The target is a DUF7668 domain-containing protein from Sphingomonadales, and the sequence used may be just one domain of it.

Target sequence: MAEKDDAEHPIPLEWRPLLTNVAAAFVEGDFGLERGIEGVAPVDAETQEWIAESIDAYGETLAPLDPTVWERSCYSWDGANNHWRLLVDLTTVAEPVSDLVLHARLSDTDPPMLTIYAVYVP

Starting binder, a 93-residue miniprotein: SARRRRRRDRIRPSSAPLPNPARARRGSVLIPIEAGIGPQREEALEEINRREGLELSEEQIVIRAVDPVPLEEPDGTRRYLLVEYEYVPDPAR

A model of the two together, with the target as the first chain:
């Protein structure tokens, strides 16, 4: 059960398959999520461009998420906007936990909708 | 080079308690993000101290939230990290 406080919490197990699928799409170069992932909004062109640019500039090849990313990945509640902020560490071929972070937002709806906000080094 | 990309000292939120939370103050700063090269924690600390007019150490400041923000500038959209922080205002020893 996801908390609605100001604290950071580990990503709940039930959200992890969705995030893993997003990362897998990015591994295949689908930064716009054009192939579609149930529960995930497509990525608009400006965001897609920045994601691609950030990954390219980082200089490593993305890989499917290693299980250790969940040790530091977190969420917190954004009460002003009625959504959860998610920070998910990404995996590269060389790094099980890279410096790249996926920043996403999960709506407080049934079913929830995930929106991709950015990929960057915080 | 790739050295900056592999830094582990990233700007991340924390729920860590502050001493004397009743005296804590909150603030925010915008730190530029370069694609693939994250902002340095030292840059955030310097900007926080400049804004607050103080000489806080990293241990005296807790990052509470981070949010990437696009801003429109004359030569295009630029990305910033909005860093929300807390500290106790009496850093005197």

The site on the target spans a helical stretch (E46, W50, E53, S54, A57, Y58), a strand surface (R85, L87, D89, H103, R105, Y117, A118, Y120), nearby R72, and loops near both chain ends (D6, E8, V121, P122). All structures and binding effects here are predicted from modelled interfaces, and none is measured. Each step changes the current lead, initially the starting binder, and its changes are discarded unless a new lead is declared.

Step 1 makes R7K and S15K, and the complex is predicted to be looser than with the current lead. Both lie in a binder loop, where R7 grazes target D99 while S15 packs on target A7 and hydrogen-bonds to target E8. Lysine may be a poor substitute for the small serine, but the variant cannot be placed reliably, so the cause is uncertain.

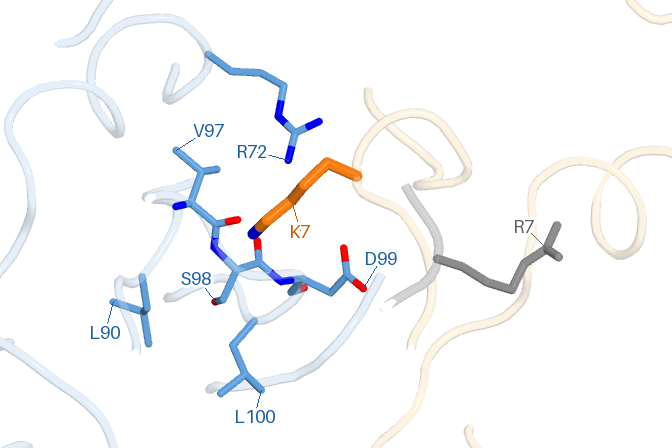
R7K laid onto the earlier pose near target R72 and D99, with the old side chain gray, the new one orange and target residues blue. The close-ups each come from a single predicted structure, whose polar contacts are dashed; the discussion ignores those that don't recur across predictions.

Step 2 tests R5Q and R64I, which are not expected to move binding. Binder R5 (loop) and R64 (strand 2) only brush target D99 and E8, and neither replacement makes a lasting contact. The pose shifts: binder R10 loses its salt bridge to target D99 while binder R12 gains one to target E8, perhaps an even trade.

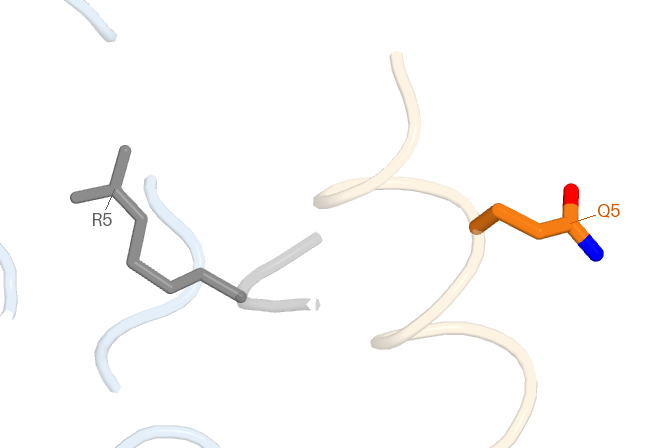
R5Q, with the old binder laid onto the new pose and no target residue close enough to draw.

In step 3, G38Y with P68E amounts to a large predicted loss. Binder G38, in a loop, just reaches target V121. Binder P68, in strand 2, packs against target W50, H103, Y117, A118 and Y120. The variant has no dependable pose. A carboxylate plausibly suits that largely aromatic patch badly, though the bulky tyrosine could also be responsible.

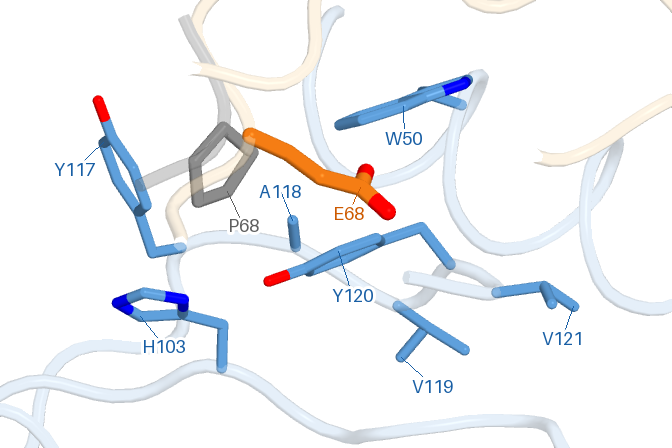
P68E laid onto the earlier pose among target W50, H103, Y117, A118 and Y120.

If the binder takes on A35K and I37M in step 4, its engagement is expected to be preserved. In this binder loop, A35 packs on target E53 and S54, whereas K35 merely skims target A57. M37 packs on target V121, which I37 hardly reached, and binder G36 and G38 gain backbone hydrogen bonds to the same valine. Gains and losses appear to cancel.

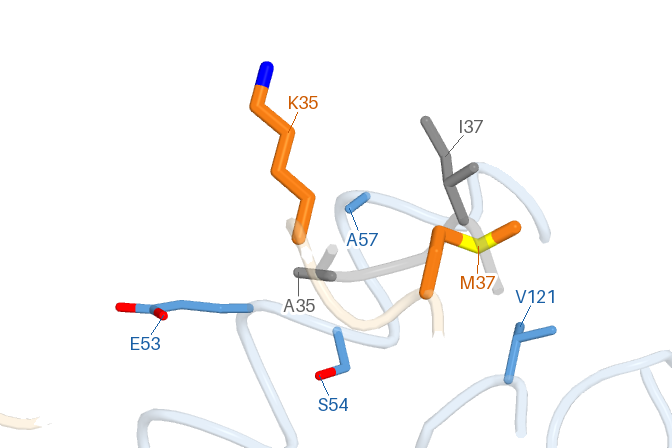
A35K and I37M with target E53, S54, A57 and V121.

With R6M and R79M in step 5, the modelled complex is looser. Binder position 6 goes from a marginal contact with target D99 to no steady one. In binder strand 3, M79 packs on target W50 as R79 did, but carries no charge to complement the acidic helix. That may matter, as may a shift in pose that costs binder S15 hydrogen bonds to target E8.

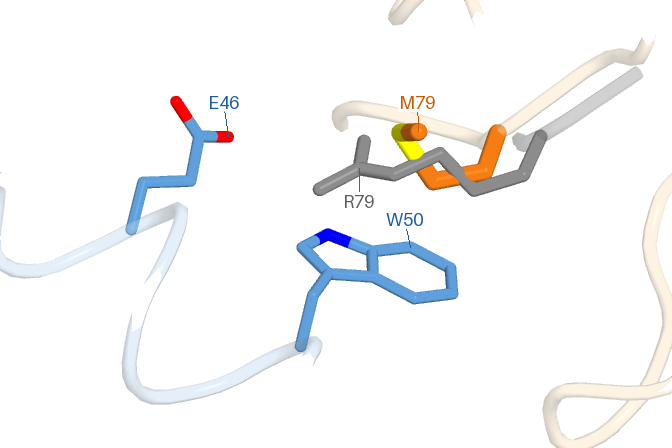
R79M beside target E46 and W50.

Step 6 tests P13K and S15L, which leave predicted binding about where it was. Binder P13 packs on target E8 and L87; in a shifted pose, K13 instead forms a salt bridge and a hydrogen bond with target D6. L15 gives up all the serine's contacts. The binder's S15 is therefore replaceable here, possibly because K13 supplies another hold on the same acidic loop.

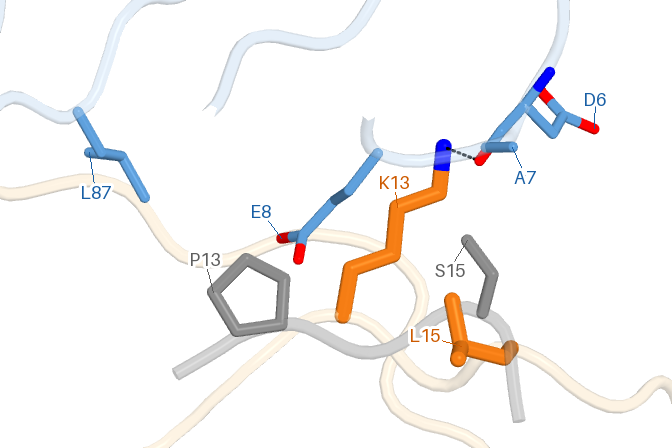
P13K and S15L with target D6, A7, E8 and L87.

In step 7, G38Y with V69L is a large setback for predicted binding. Binder G38 and V69 (strand 2) lie at the edge of contact with target V121 and Y117, respectively, and the variant finds no reliable placement. G38Y is shared with step 3, suggesting too little room for an aromatic ring, although it is never tested alone.

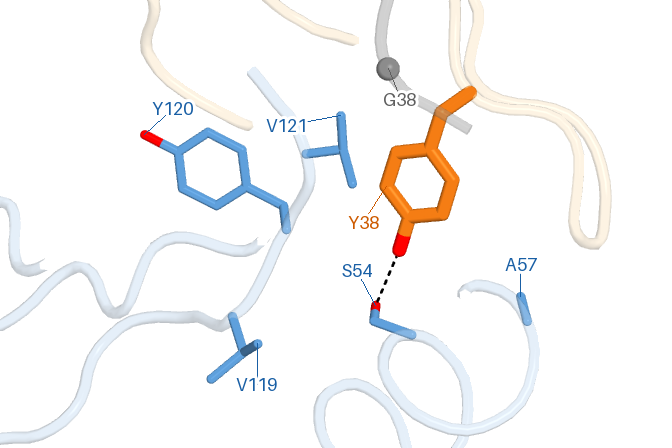
G38Y near target V119, Y120 and V121.

Should the binder take on S14T and P39A in step 8, its engagement is expected to be severely impaired. Binder S14 scarcely meets target E8, and binder P39 packs on target P122. No trustworthy pose emerges. Step 4 loses that proline contact without penalty, so contacts do not explain the result; altered loop conformation is one possibility.

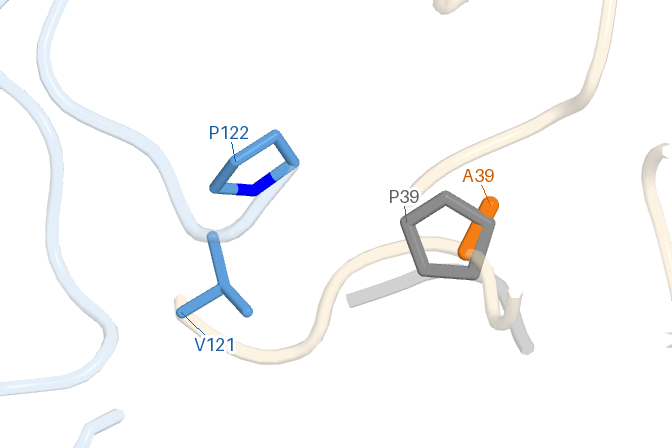
P39A beside target V121 and P122.

The complex bearing G36N and R79P in step 9 is predicted to be much looser. Binder G36 sits lightly against target S54, A57, Y58 and V121, and binder R79 lies on target W50. The variant's placement is unresolved. Proline removes both the arginine side chain and a backbone hydrogen-bond donor from a strand, making it the likelier cause, though the asparagine may contribute.

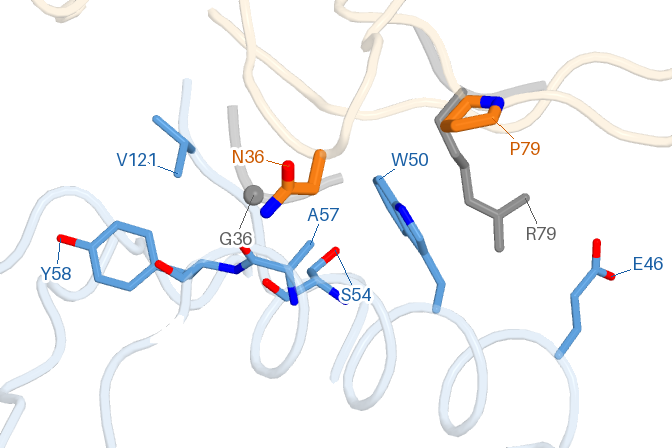
G36N and R79P laid onto the earlier pose near target E46, W50, S54, A57, Y58 and V121.

Step 10 tests R6N and R10K, with no appreciable effect on predicted binding. Binder N6 makes no steady contact, but R6 had little to lose. Binder K10 retains the arginine's salt bridge to target D99 and packing on target P122, adds a hydrogen bond to the D99 backbone, and approaches the like-charged target R72. Either long, basic side chain seems to serve.

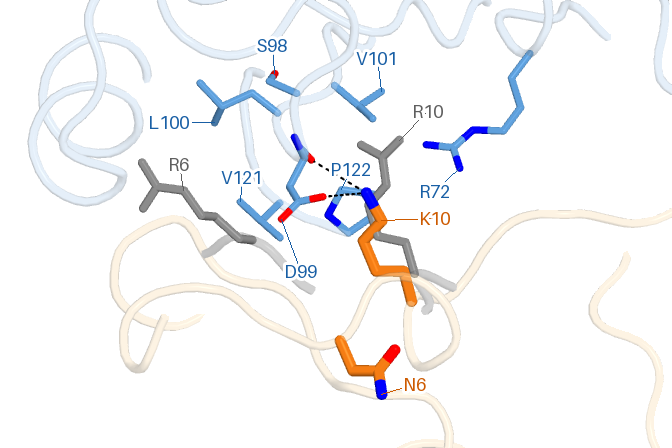
R10K and R6N with target R72, D99, V121 and P122.

In step 11, A35N with G38A is a predicted gain, and the variant becomes the current lead. Binder N35 drops the packing on target E53 and S54 and only skirts A57. Binder A38 packs on target P122 and forms a backbone hydrogen bond with target V121, which binder G36 and I37 now also engage. Similar backbone bonds appear in variants that do not improve, so the methyl group's packing may be what helps. The changes are not separated, however, and binder R5 also gains a salt bridge to target E95.

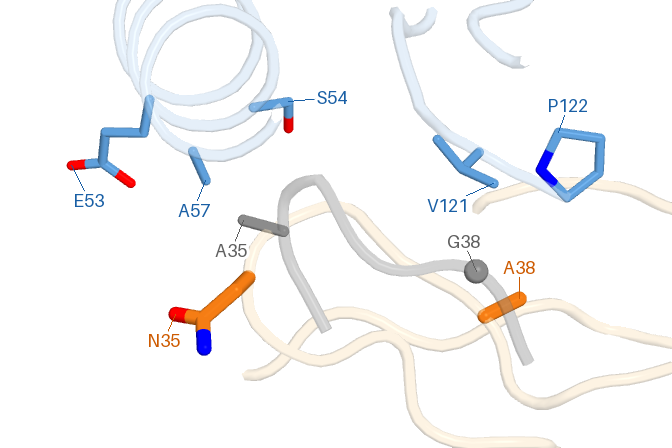
A35N and G38A with target E53, S54, A57, V121 and P122.

If the new lead takes on R5I and R79E in step 12, its modelled engagement falls sharply. Binder I5 loses the arginine's contacts with target E95 and D99. In this lead, binder R79 forms a salt bridge with target E46; E79 still packs on target W50 and hydrogen-bonds to it, but the bridge is gone and the pose shifts. Reversing the charge beside an acidic helix is probably unfavorable.

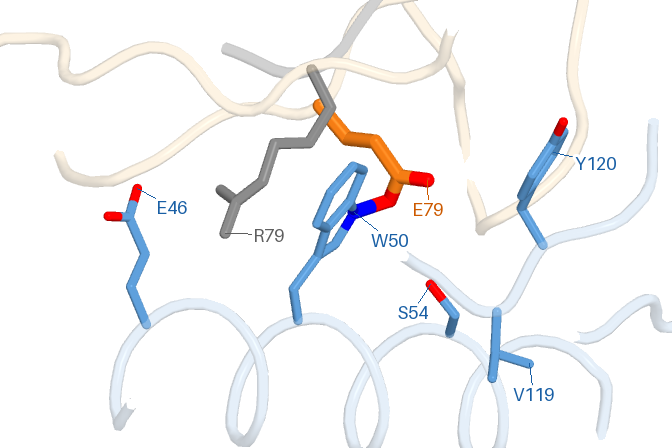
R79E with target E46, W50 and Y120.

With R7K and R79F in step 13, a looser complex is predicted. Binder K7 remains near the like-charged target R72, now packing on it, and gains a salt bridge to target D89. Binder F79 keeps the contact with target W50 but loses the polar links to E46, and the pose moves. As with methionine, packing on the tryptophan alone appears insufficient.

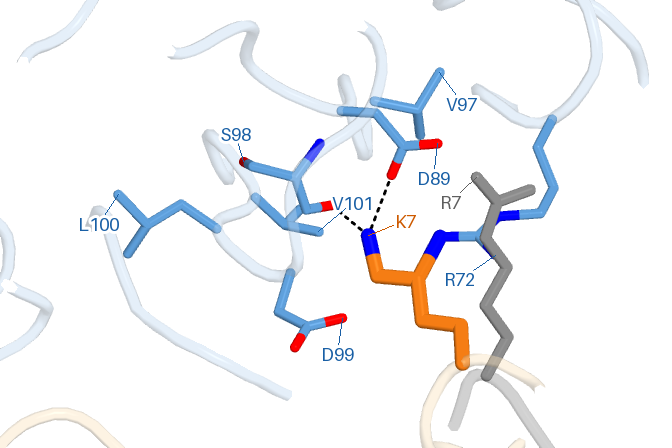
R7K near target R72, D89 and D99.

Step 14 tests R7L and P68I, which impair predicted binding. Binder L7 packs on target R72 without the arginine's charge repulsion. In the shifted pose, however, binder I68 touches only target Y120, whereas P68 also packs on target W50, H103 and A118. Together with step 3, this suggests that the patch favors proline's compact ring and that hydrophobicity is not enough.

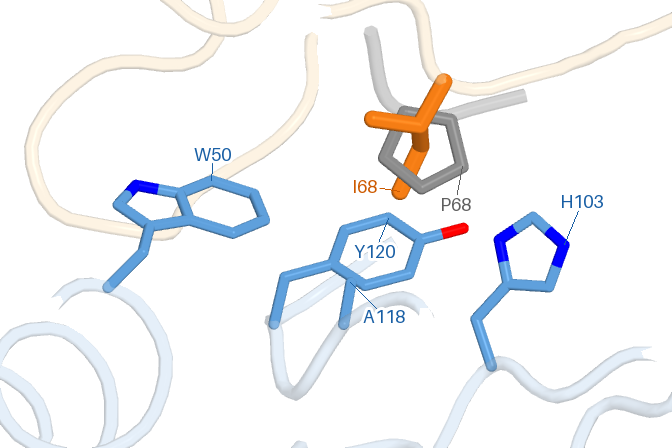
P68I with target W50, H103, A118 and Y120.

In step 15, A38V with D67N is a heavy predicted loss. Binder A38 lies against target V121 and P122, and binder D67, in strand 2, forms salt bridges with target R85 and R105. No convincing pose is found. Neutralizing the aspartate would remove those bridges, and branched valine may crowd a spot that accepts alanine; either could account for the result.

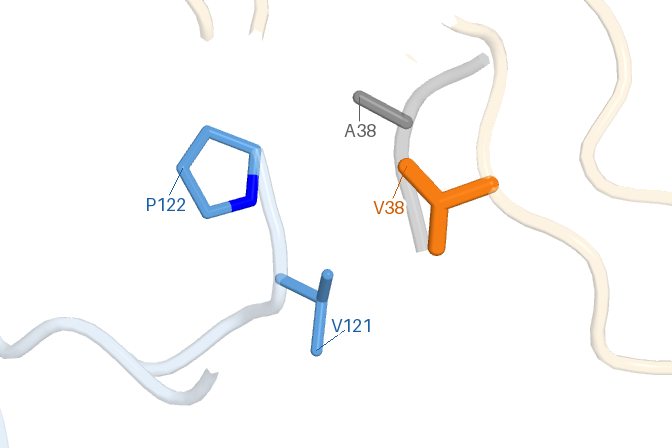
A38V beside target V121 and P122.

Should the binder take on I11H and R79V in step 16, engagement is expected to be greatly weakened. Binder I11, in a loop, packs on target P122 and shares a backbone hydrogen bond with it. The variant cannot be positioned with confidence. Histidine may disturb that contact, while the short, neutral valine cannot reproduce binder R79's salt bridge to target E46.

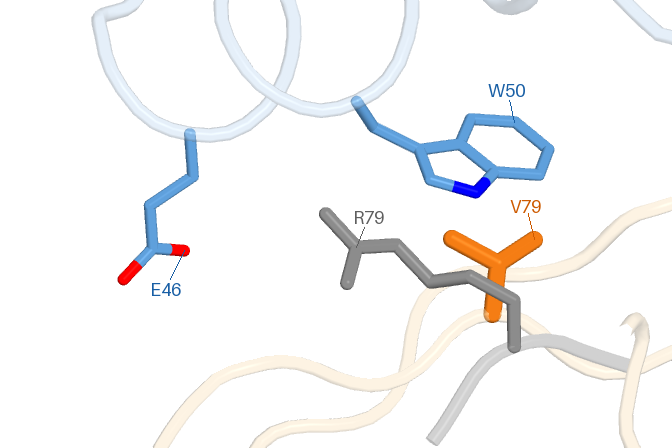
R79V near target E46 and W50.

The complex bearing R7S and R10I in step 17 is predicted to be far looser. Binder S7 leaves target R72 and makes no lasting contact. Binder I10 still packs on target P122 but loses target V121 and the salt bridge to D99. That bridge is lost harmlessly in step 2, so it hardly explains the drop. Removing two positive charges from a loop facing acidic residues may matter more.

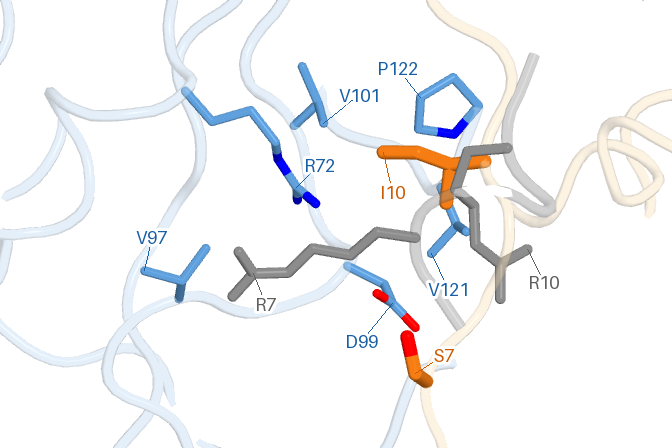
R10I and R7S with target R72, D99, V121 and P122.

Step 18 tests G36H and P70L, which improve predicted binding and give a new lead. Binder H36 keeps the backbone hydrogen bond to target V121 and adds packing on target S54, A57 and Y58. In strand 2, binder L70 packs on target E46 and W50, where P70 barely reached E46. Both larger side chains seem to fill unused space along the helix, and neither can be credited alone. The pose also shifts, moving binder R5 from target E95 to V121 and P122.

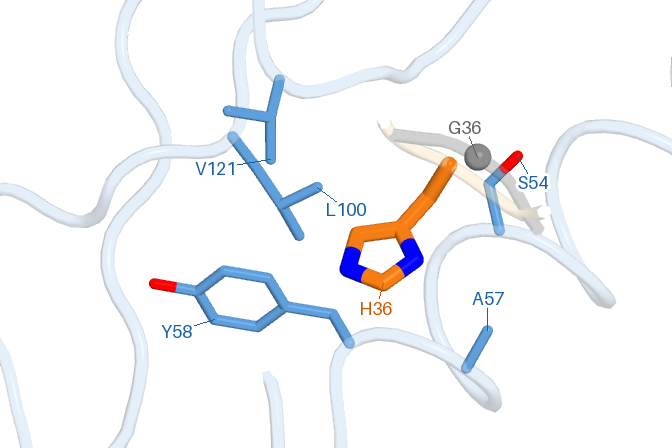
G36H with target S54, A57, Y58 and V121.

This lead is the best design overall. It carries A35N, G36H, G38A and P70L, has a confidently modelled interface, and is predicted to bind far better than the starting binder.

Final binder sequence: SARRRRRRDRIRPSSAPLPNPARARRGSVLIPIENHIAPQREEALEEINRREGLELSEEQIVIRAVDPVLLEEPDGTRRYLLVEYEYVPDPAR

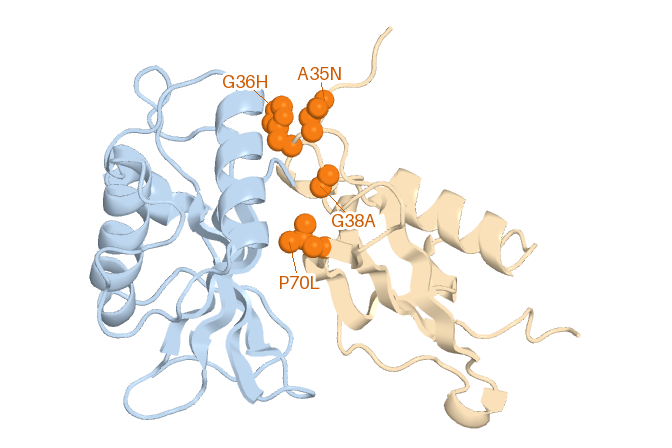
The final complex, with the target pale blue, the binder pale orange and side chains that differ from the start as orange spheres.

Because every step pairs two changes, preferences at single positions remain inferences. The predictions favor a binder that surrounds target W50 with I33, P68, L70 and R79. Binder position 68 appears to need proline, which also meets target H103, A118 and Y120. Position 79 appears to need arginine, which combines packing with a salt bridge to target E46 or, in the final pose, E53; all five replacements occur in poorer variants. Binder D67 is best kept acidic opposite target R105.

The predictions also favor binder loop 36–38 running along target V121 through backbone hydrogen bonds, with histidine at 36 against the helix, a hydrophobic residue at 37 and small alanine at 38. The binder's N-terminal loop tolerates several substitutions and changes partners between poses, but seems to benefit from positive charge, notably at position 10, near target E8, D89 and D99. They disfavor tyrosine or valine at binder position 38, glutamate or isoleucine at 68, neutral or acidic residues at 79, and removing the charges at 7 and 10 together.